Designing a nanobody against the BetI regulator

The target is BetI, a helix-turn-helix transcriptional regulator from Roseibium. The site modelled here consists of several helical segments and neighbouring loops, including a proline-containing stretch near the end of the chain.

Target sequence: MPKIGMEAERRRSLISATVDAIHECGYCDITMAQIARRAGVSGGLVHHYFGSKDQLLAATMRHLLKDLGDGIRERLSAAETPRERISAIIKGNFGGGQFQPAVIAAWLAFYVQSRTTQSNARLLQIYSARLTSNLTYNLRHFLKQNDASRVAEGIASMIDGVWIRQALRGKKVNRDDAVAMVEDYVDAQISHLTSTPPSALEQDKRSK

Starting binder, a nanobody of 112 residues: EVQLVESGGGLVQAGGSLRLSCVASGIGANLKLMAWYRQPPGNERDWVATIYRRTGNYADSVKGRFTVSRDNAKNTLYLQMNSLEPEDTATYYCWDIRRYIWGQGTLVTVSS

Backbone model:
Amino acid sequence: MPKIGMEAERRRSLISATVDAIHECGYCDITMAQIARRAGVSGGLVHHYFGSKDQLLAATMRHLLKDLGDGIRERLSAAETPRERISAIIKGNFGGGQFQPAVIAAWLAFYVQSRTTQSNARLLQIYSARLTSNLTYNLRHFLKQNDASRVAEGIASMIDGVWIRQALRGKKVNRDDAVAMVEDYVDAQISHLTSTPPSALEQDKRSK
Amino acid sequence: EVQLVESGGGLVQAGGSLRLSCVASGIGANLKLMAWYRQPPGNERDWVATIYRRTGNYADSVKGRFTVSRDNAKNTLYLQMNSLEPEDTATYYCWDIRRYIWGQGTLVTVSS
Repeated sequence: MPKIGMEAERRRSLISATVDAIHECGYCDITMAQIARRAGVSGGLVHHYFGSKDQLLAATMRHLLKDLGDGIRERLSAAETPRERISAIIKGNFGGGQFQPAVIAAWLAFYVQSRTTQSNARLLQIYSARLTSNLTYNLRHFLKQNDASRVAEGIASMIDGVWIRQALRGKKVNRDDAVAMVEDYVDAQISHLTSTPPSALEQDKRSK
Repeated sequence: EVQLVESGGGLVQAGGSLRLSCVASGIGANLKLMAWYRQPPGNERDWVATIYRRTGNYADSVKGRFTVSRDNAKNTLYLQMNSLEPEDTATYYCWDIRRYIWGQGTLVTVSS
């Protein structure tokens, strides 16, 4: 009965407690003992599951990245065109809990730690590469390879920049404005750079 | 469902002008990111022009001669074609980039 799923449940509880602790106390000031107390478990158990504070942050960020990816995949399942898939990716990056204060604090801590912690840097690199690859794939329906790659990098950069500015300005977040700003960039770039005719296969899907 | 219908094609002498229209109809038929393509006889479709907001972008072969515009109140995209040349002979299609849909086309024939 309690053996299966107990480890997963305790990991989720510790991850949630970590996100809350980073928000309330800051990453540099939190301790494994504080996290254990918030999760209702012993400090020995936290060390058993994660080993160190840095390893716990990495596990926390893997969880947040998984949640982000799941939200994007859900939106992609409803997308029927390459342009809609680009919108799904953009909307997913500004959706869900991405603007919750605790999540903002965790991402900022993750970015800072990625400069000195190889595991955090690798997680960020993997996420960034997947984002750019997915954007480039869909942009290739409108743009030549070199232009699609450059625009994909621009989209990814704008998502990060718009998110950071909304997260740090201390005012109510406006997700619709964030999405609209990136969507406008995409359409302007496609309009300026379009030279590739749609494929016959994509045309057939459209004519239904 | 949105549909696109082109009109305004026909036979014209070299040096002449035509204005093509593309009307979008159906629920939610607002124009966003639109383009004109053309298919010369026996050839693949070639990009002609794209419009987003108030800015048009053009293929080199038509720059300075063609102007793309739109009237959002009428859900209509236009292509003004001036100084027409025989190589402009093609079936012209409007393309809704965001919805990934084509119109049925309108034939333009430019005689020498």

All structures and binding outcomes here are computed predictions, and none comes from an experiment. Residues are numbered sequentially along each chain, without an antibody numbering scheme. Edits are always in the binder, and each mutant is made from and compared with the parent sequence, meaning the best design so far.

1. Y52 in CDR2 hydrogen-bonds to target D184 and rests against D187 and A188, while I101 in CDR3 touches target R206. Is binding lower or higher after Y52L and I101L? Prediction: Lower. L52 lies against target D187, A188 and S191, L101 has no steady partner, and binder R98 loses its salt bridge to target E183. Leucine cannot supply tyrosine's hydrogen bond, which may matter, but either edit could be responsible.

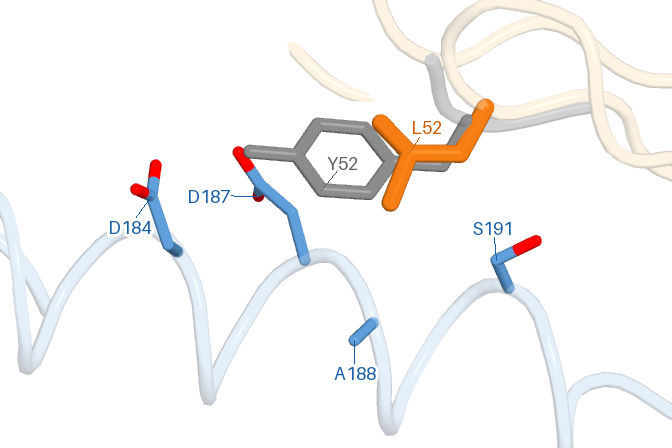
Y52L, with the old side chain in gray, the new one in orange, and target D184, D187, A188 and S191 in blue. Each close-up shows one of several predicted models, with close polar atoms joined by dashes; the text follows the consensus of the predictions, so the two can differ.

2. L33 in CDR1 sits against target D187, I190 and S191, and N57 in CDR2 hydrogen-bonds to that serine's side chain and backbone. May I ask whether L33R with N57V is bad news for binding? Prediction: Yes, very bad news. No reliable bound arrangement emerges. Arginine may fit poorly into leucine's space, and valine's side chain cannot form hydrogen bonds, but these effects are not separated.

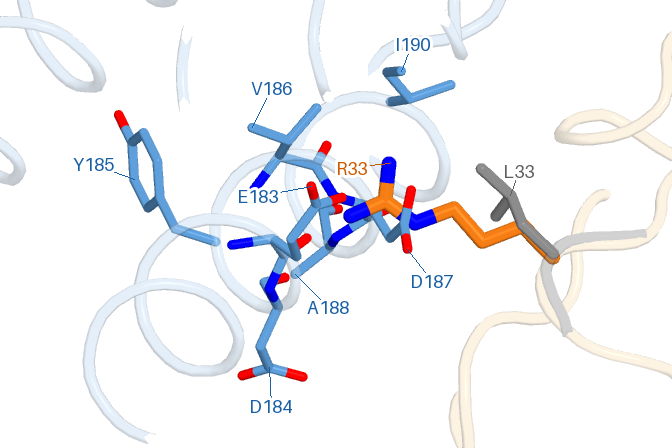
L33R laid onto the earlier design's pose, near target D184, D187, A188 and I190.

3. N57 hydrogen-bonds to target S191, and Y100 in CDR3 contacts target T81, P82, F142 and E202. How would you characterise the outcome of N57Y with Y100H? Prediction: Greatly impaired binding. The binder cannot be placed with confidence, so there are no new contacts to interpret. Histidine's smaller, more polar ring may cover the proline and phenylalanine poorly, though N57Y could contribute.

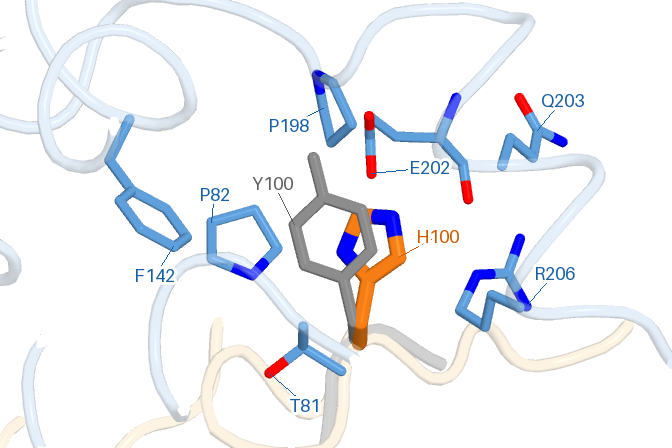
Y100H laid onto the earlier design's pose, near target T81, P82, F142 and E202.

4. T55 in CDR2 only grazes target S191. Is the T55K mutant a worse binder than the parent sequence? Prediction: No, it binds about the same. Lysine has equally little contact with S191, so the position probably lies far enough out to accommodate a long, charged side chain.

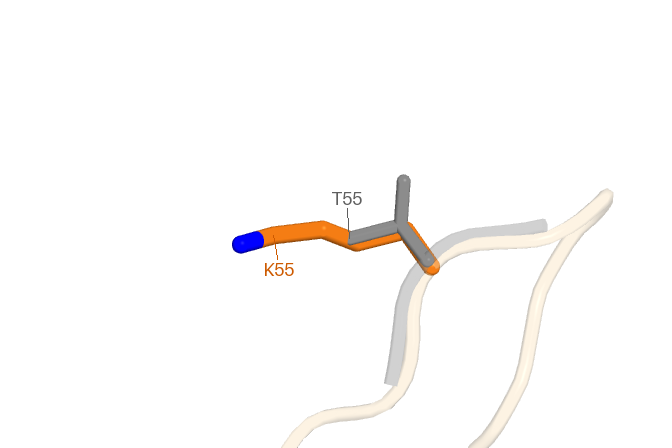
T55K, with no target residue close enough to be drawn.

5. I97 in CDR3 nestles against target F142 and I190. Does I97S leave binding intact? Prediction: No, it impairs binding. S97 only brushes target R83 and F142, although binder R98 gains a hydrogen bond to target S87. A small polar side chain probably leaves this hydrophobic patch poorly covered.

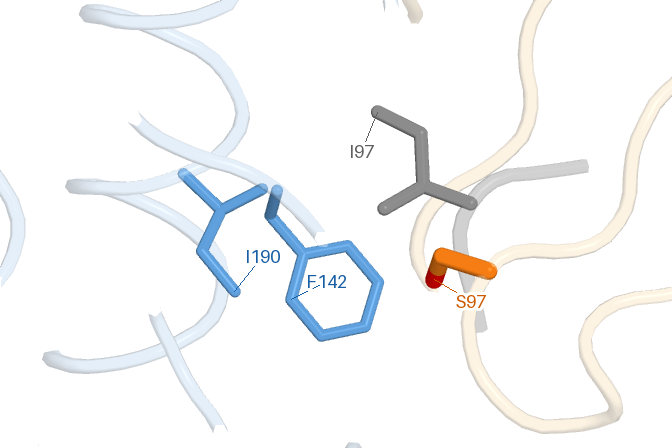
I97S beside target F142 and I190.

6. R98 in CDR3 forms salt bridges with target E183 and D187 but lies against the positively charged target R83. Its neighbour R99 scarcely reaches target T81. Is binding lower or higher after R98Y and R99H? Prediction: Higher, and both edits enter the parent sequence. Y98 rests on target R83 and makes a backbone hydrogen bond to T81. H99 remains marginal, and binder Y100 gains contact with target H141. Relief of charge repulsion may outweigh the lost salt bridges, although neither edit is tested alone.

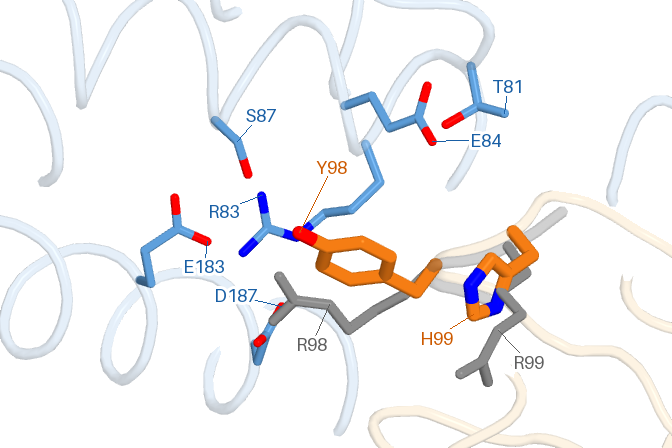
R98Y and R99H with target T81, R83, E183 and D187.

7. L33 lies along the target helix at D187, I190 and S191. If you don't mind my asking, is L33A bad news for binding? Prediction: Yes, very bad news. The mutant has no dependable placement on the target. Since alanine removes bulk without adding charge, leucine's size and shape seem important, either for the contact or for supporting the binder's own loops.

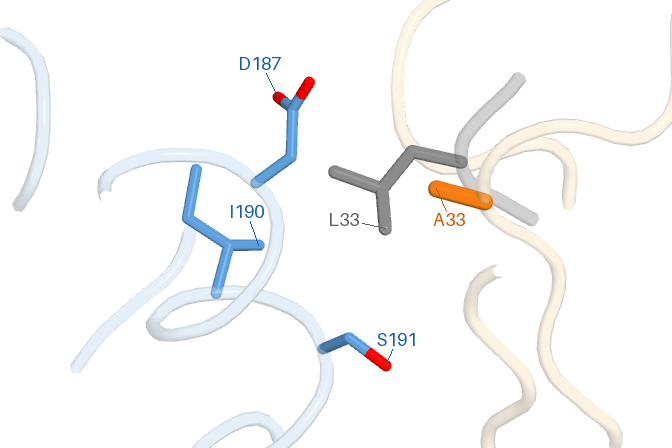
L33A beside target D187, I190 and S191.

8. I51 in CDR2 hardly meets target S191, while Y52 hydrogen-bonds to target D184 and lies over D184, D187 and A188. How would you characterise the outcome of I51E with Y52D? Prediction: Greatly impaired binding. E51 has no steady contact, D52 touches only target S191, and binder N57 loses its bond to that serine's backbone. Acidic side chains probably suit this acidic helix poorly, and E51 might also disturb the nanobody's fold.

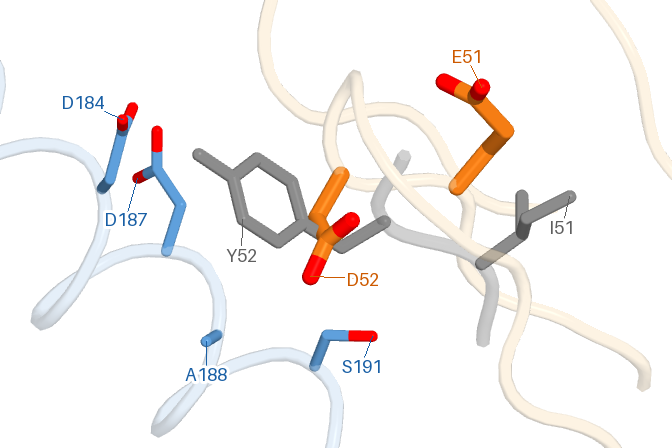
Y52D and I51E with target D184, D187, A188 and S191.

9. Y98 contacts target T81 and R83, and Y100 covers target T81, P82, H141 and F142. Is the mutant with Y98Q and Y100E a worse binder than the parent sequence? Prediction: Yes, it binds far worse. Q98 keeps the contacts of Y98, but E100 loses target H141 and F142 and sits near the like-charged target E202. A new salt bridge from binder K32 to target D187 does not compensate. The contacts point to position 100, without isolating it.

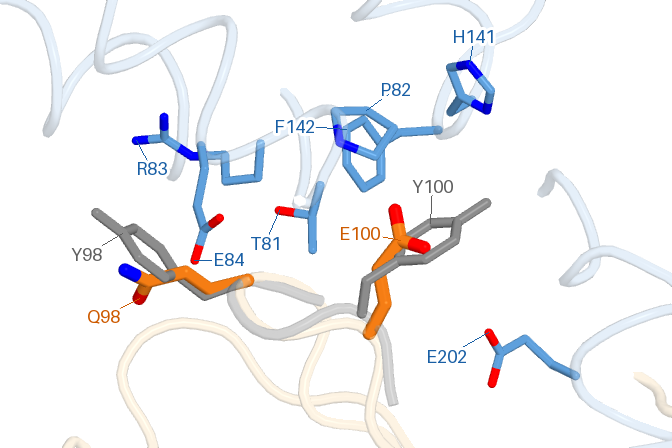
Y100E and Y98Q with target T81, P82, R83, H141, F142 and E202.

10. R53 in CDR2 forms a salt bridge with target D184, and Y100 spans target T81, P82, H141 and F142. Do R53S and Y100M leave binding intact? Prediction: No, they impair binding. S53 has no steady partner, and M100 retains only target T81 and P82. The missing charge pair, the missing aromatic ring or both could explain this.

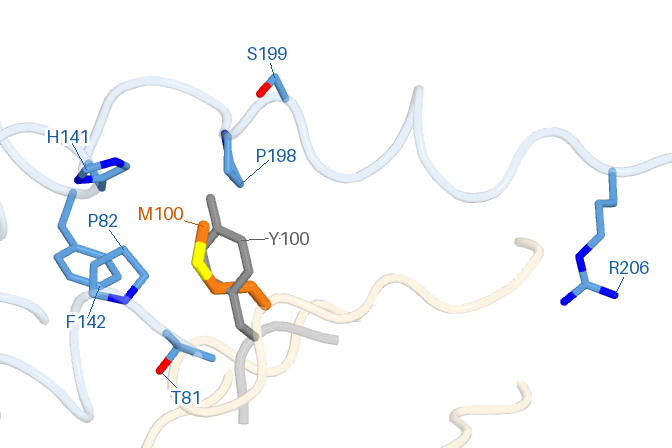
Y100M with target T81, P82, H141 and F142.

11. I97 occupies the patch formed by target F142 and I190. Is binding lower or higher after I97F? Prediction: Higher, and I97F joins R98Y and R99H in the parent sequence. F97 keeps both contacts and reaches target T194. Binder Y100 also gains contact with target P198 and a hydrogen bond to the backbone of S199. Taken with I97S, this suggests that the patch rewards a large hydrophobic side chain.

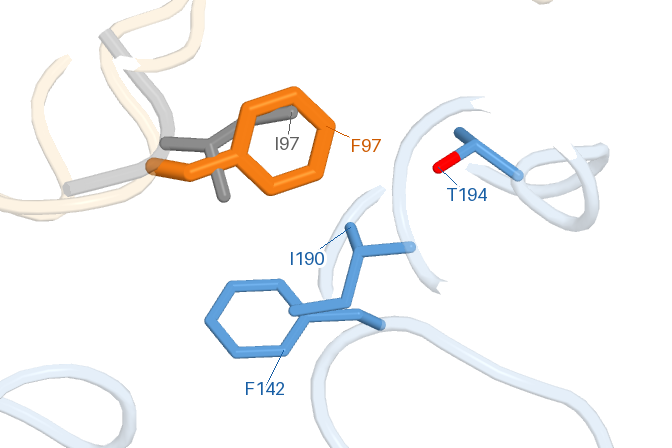
I97F beside target F142, I190 and T194.

12. K32 in CDR1 only skims target D187. Y100 now touches target T81, P82, H141, F142, P198 and L201 and bonds to the S199 backbone. May I ask whether K32Q with Y100T is bad news for binding? Prediction: Yes, it is bad news. Q32 stays peripheral, while T100 reaches only target T81 and P82. Threonine's short reach is the likelier cause, though K32Q is not ruled out.

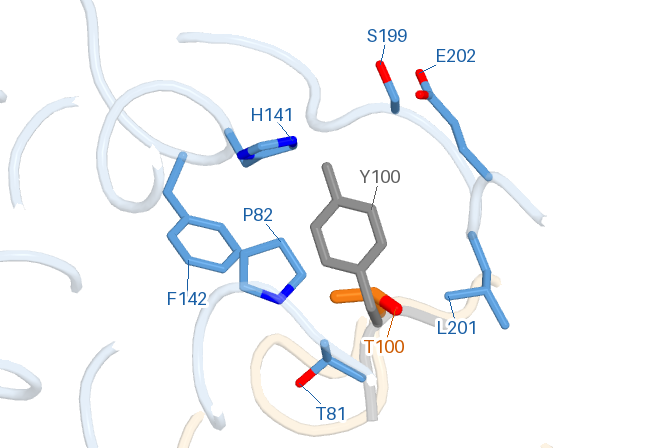
Y100T with target T81, P82, H141, F142, S199 and L201.

13. N57 touches and hydrogen-bonds to target S191, and W95 in CDR3 rests on target P198. How would you characterise the outcome of N57Y with W95F? Prediction: Essentially unchanged binding, and neither edit is kept. Y57 contacts target S191 and H192 without the hydrogen bond, and F95 contacts target F142 and P198. Binder L33 loses target S191, and binder Y37 loses a hydrogen bond to the target T196 backbone. Gains and losses may cancel. Tolerance of N57Y here hints that Y100H is the main problem in mutant 3, although the backgrounds differ.

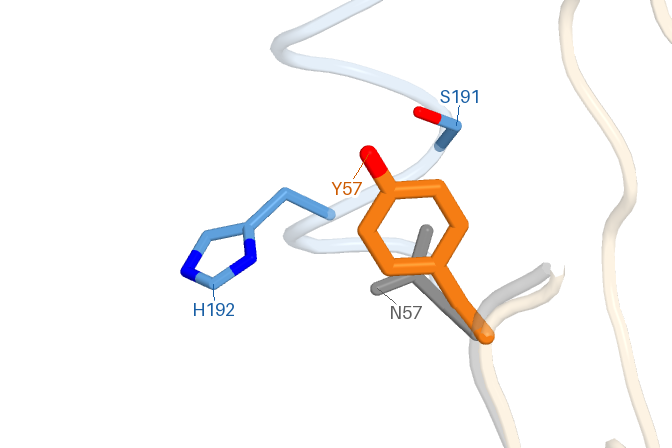
N57Y beside target S191 and H192.

14. T50 in CDR2 touches target S191. Y98 lies against and hydrogen-bonds to target R83 and D187, with a backbone bond to T81. Is the mutant with T50A and Y98R a worse binder than the parent sequence? Prediction: Yes, it binds worse. A50 still touches target S191. R98 keeps the backbone bond, hydrogen-bonds to target S87 and pairs with E183, but again brings positive charge near target R83. That repulsion would fit mutant 6, though T50A may share the cost.

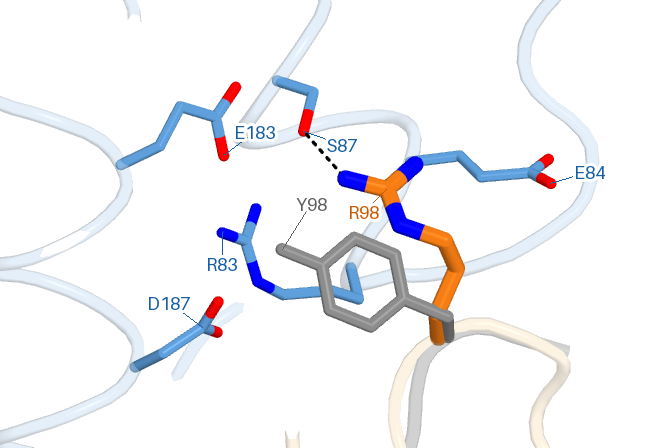
Y98R with target R83, E84, S87, E183 and D187.

15. T50 sits against target S191, which I51 only grazes. Do T50V and I51V leave binding intact? Prediction: Yes, essentially untouched, and the parent sequence stays as it is. V50 contacts target S191 and T194, while V51 has no steady contact. Binder W47 loses target T194, and binder Y100 loses its bond to target S199. Valine resembles both original residues in shape, which probably explains the tolerance.

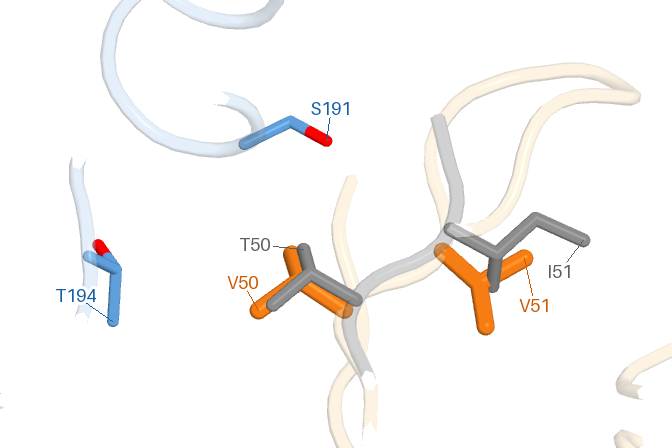
T50V and I51V with target S191 and T194.

16. W95 lays its side chain against target P198. Is binding lower or higher after W95D? Prediction: Much lower. No convincing complex emerges. Aromatic rings pair well with proline, and phenylalanine is tolerated here in mutant 13, so a small charged residue probably removes a needed nonpolar surface.

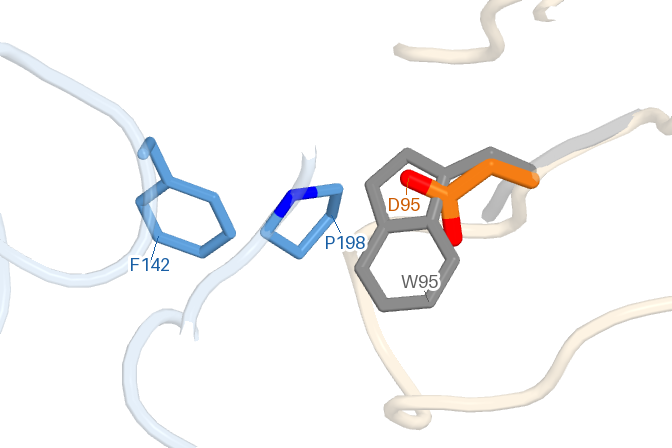
W95D laid onto the earlier design's pose, near target F142 and P198.

17. Y98 engages target R83 and D187 and makes a backbone bond to target T81. If I may ask, is Y98E bad news for binding? Prediction: Yes, it is bad news. E98 keeps only the backbone bond and approaches the negatively charged target E84, while binder Y100 loses target P198 and S199. With both R83 and E84 nearby on the target, either charge at this position seems to meet repulsion.

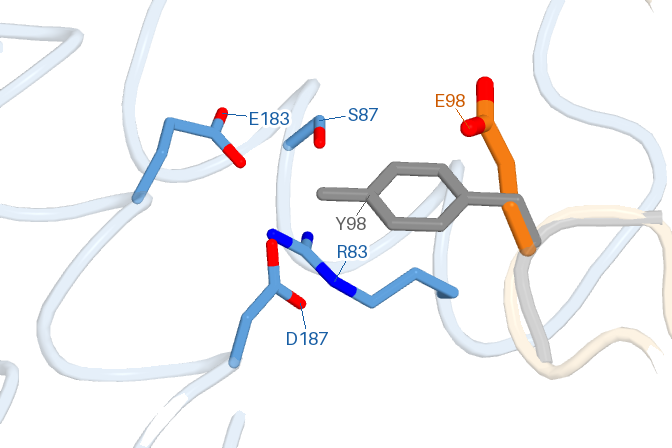
Y98E with target R83, S87, E183 and D187.

The best design is mutant 11, which carries I97F, R98Y and R99H. It is predicted to bind far better than the starting design, and its interface is modelled with confidence.

Final sequence: EVQLVESGGGLVQAGGSLRLSCVASGIGANLKLMAWYRQPPGNERDWVATIYRRTGNYADSVKGRFTVSRDNAKNTLYLQMNSLEPEDTATYYCWDFYHYIWGQGTLVTVSS

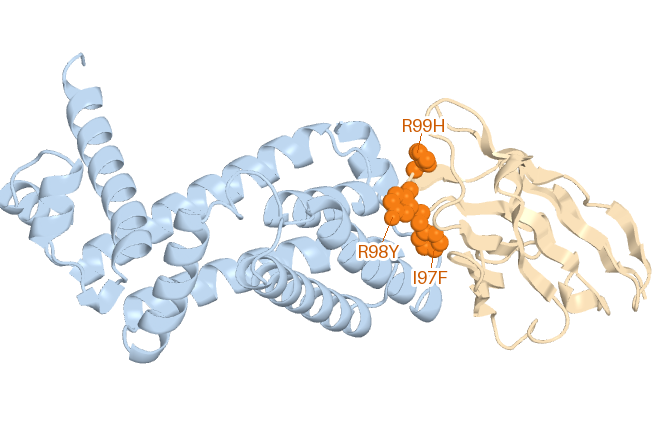
The whole final complex, with the target in pale blue, the binder in pale orange and the side chains that differ from the start as orange spheres.

For this target, the predictions favor an aromatic CDR3. Binder position 97 wants a large hydrophobic residue over target F142, I190 and T194, and phenylalanine there is the only gain traced to a single edit. Position 98 does best with neutral tyrosine amid the mixed charges around target R83. Position 95 appears to need a ring against target P198. Tyrosine at 100 reaches from target P82 to F142 and P198, and every replacement fares worse, though always alongside another edit.

Along the target helix from D184 to S191, the predictions favor keeping binder L33 and, on evidence from paired edits, the hydrogen-bonding Y52 and positively charged R53. Framework residues Y37, W47 and W102 contact the target loop from T194 to P198 but are untested. Binder positions 50, 51, 55 and 57 accept some edits without predicted benefit. The modelled outcomes argue against shrinking L33, placing small polar residues at 95 or 97, putting either charge at 98, giving up tyrosine at 100, and pointing acidic side chains toward target D184, D187 or E202.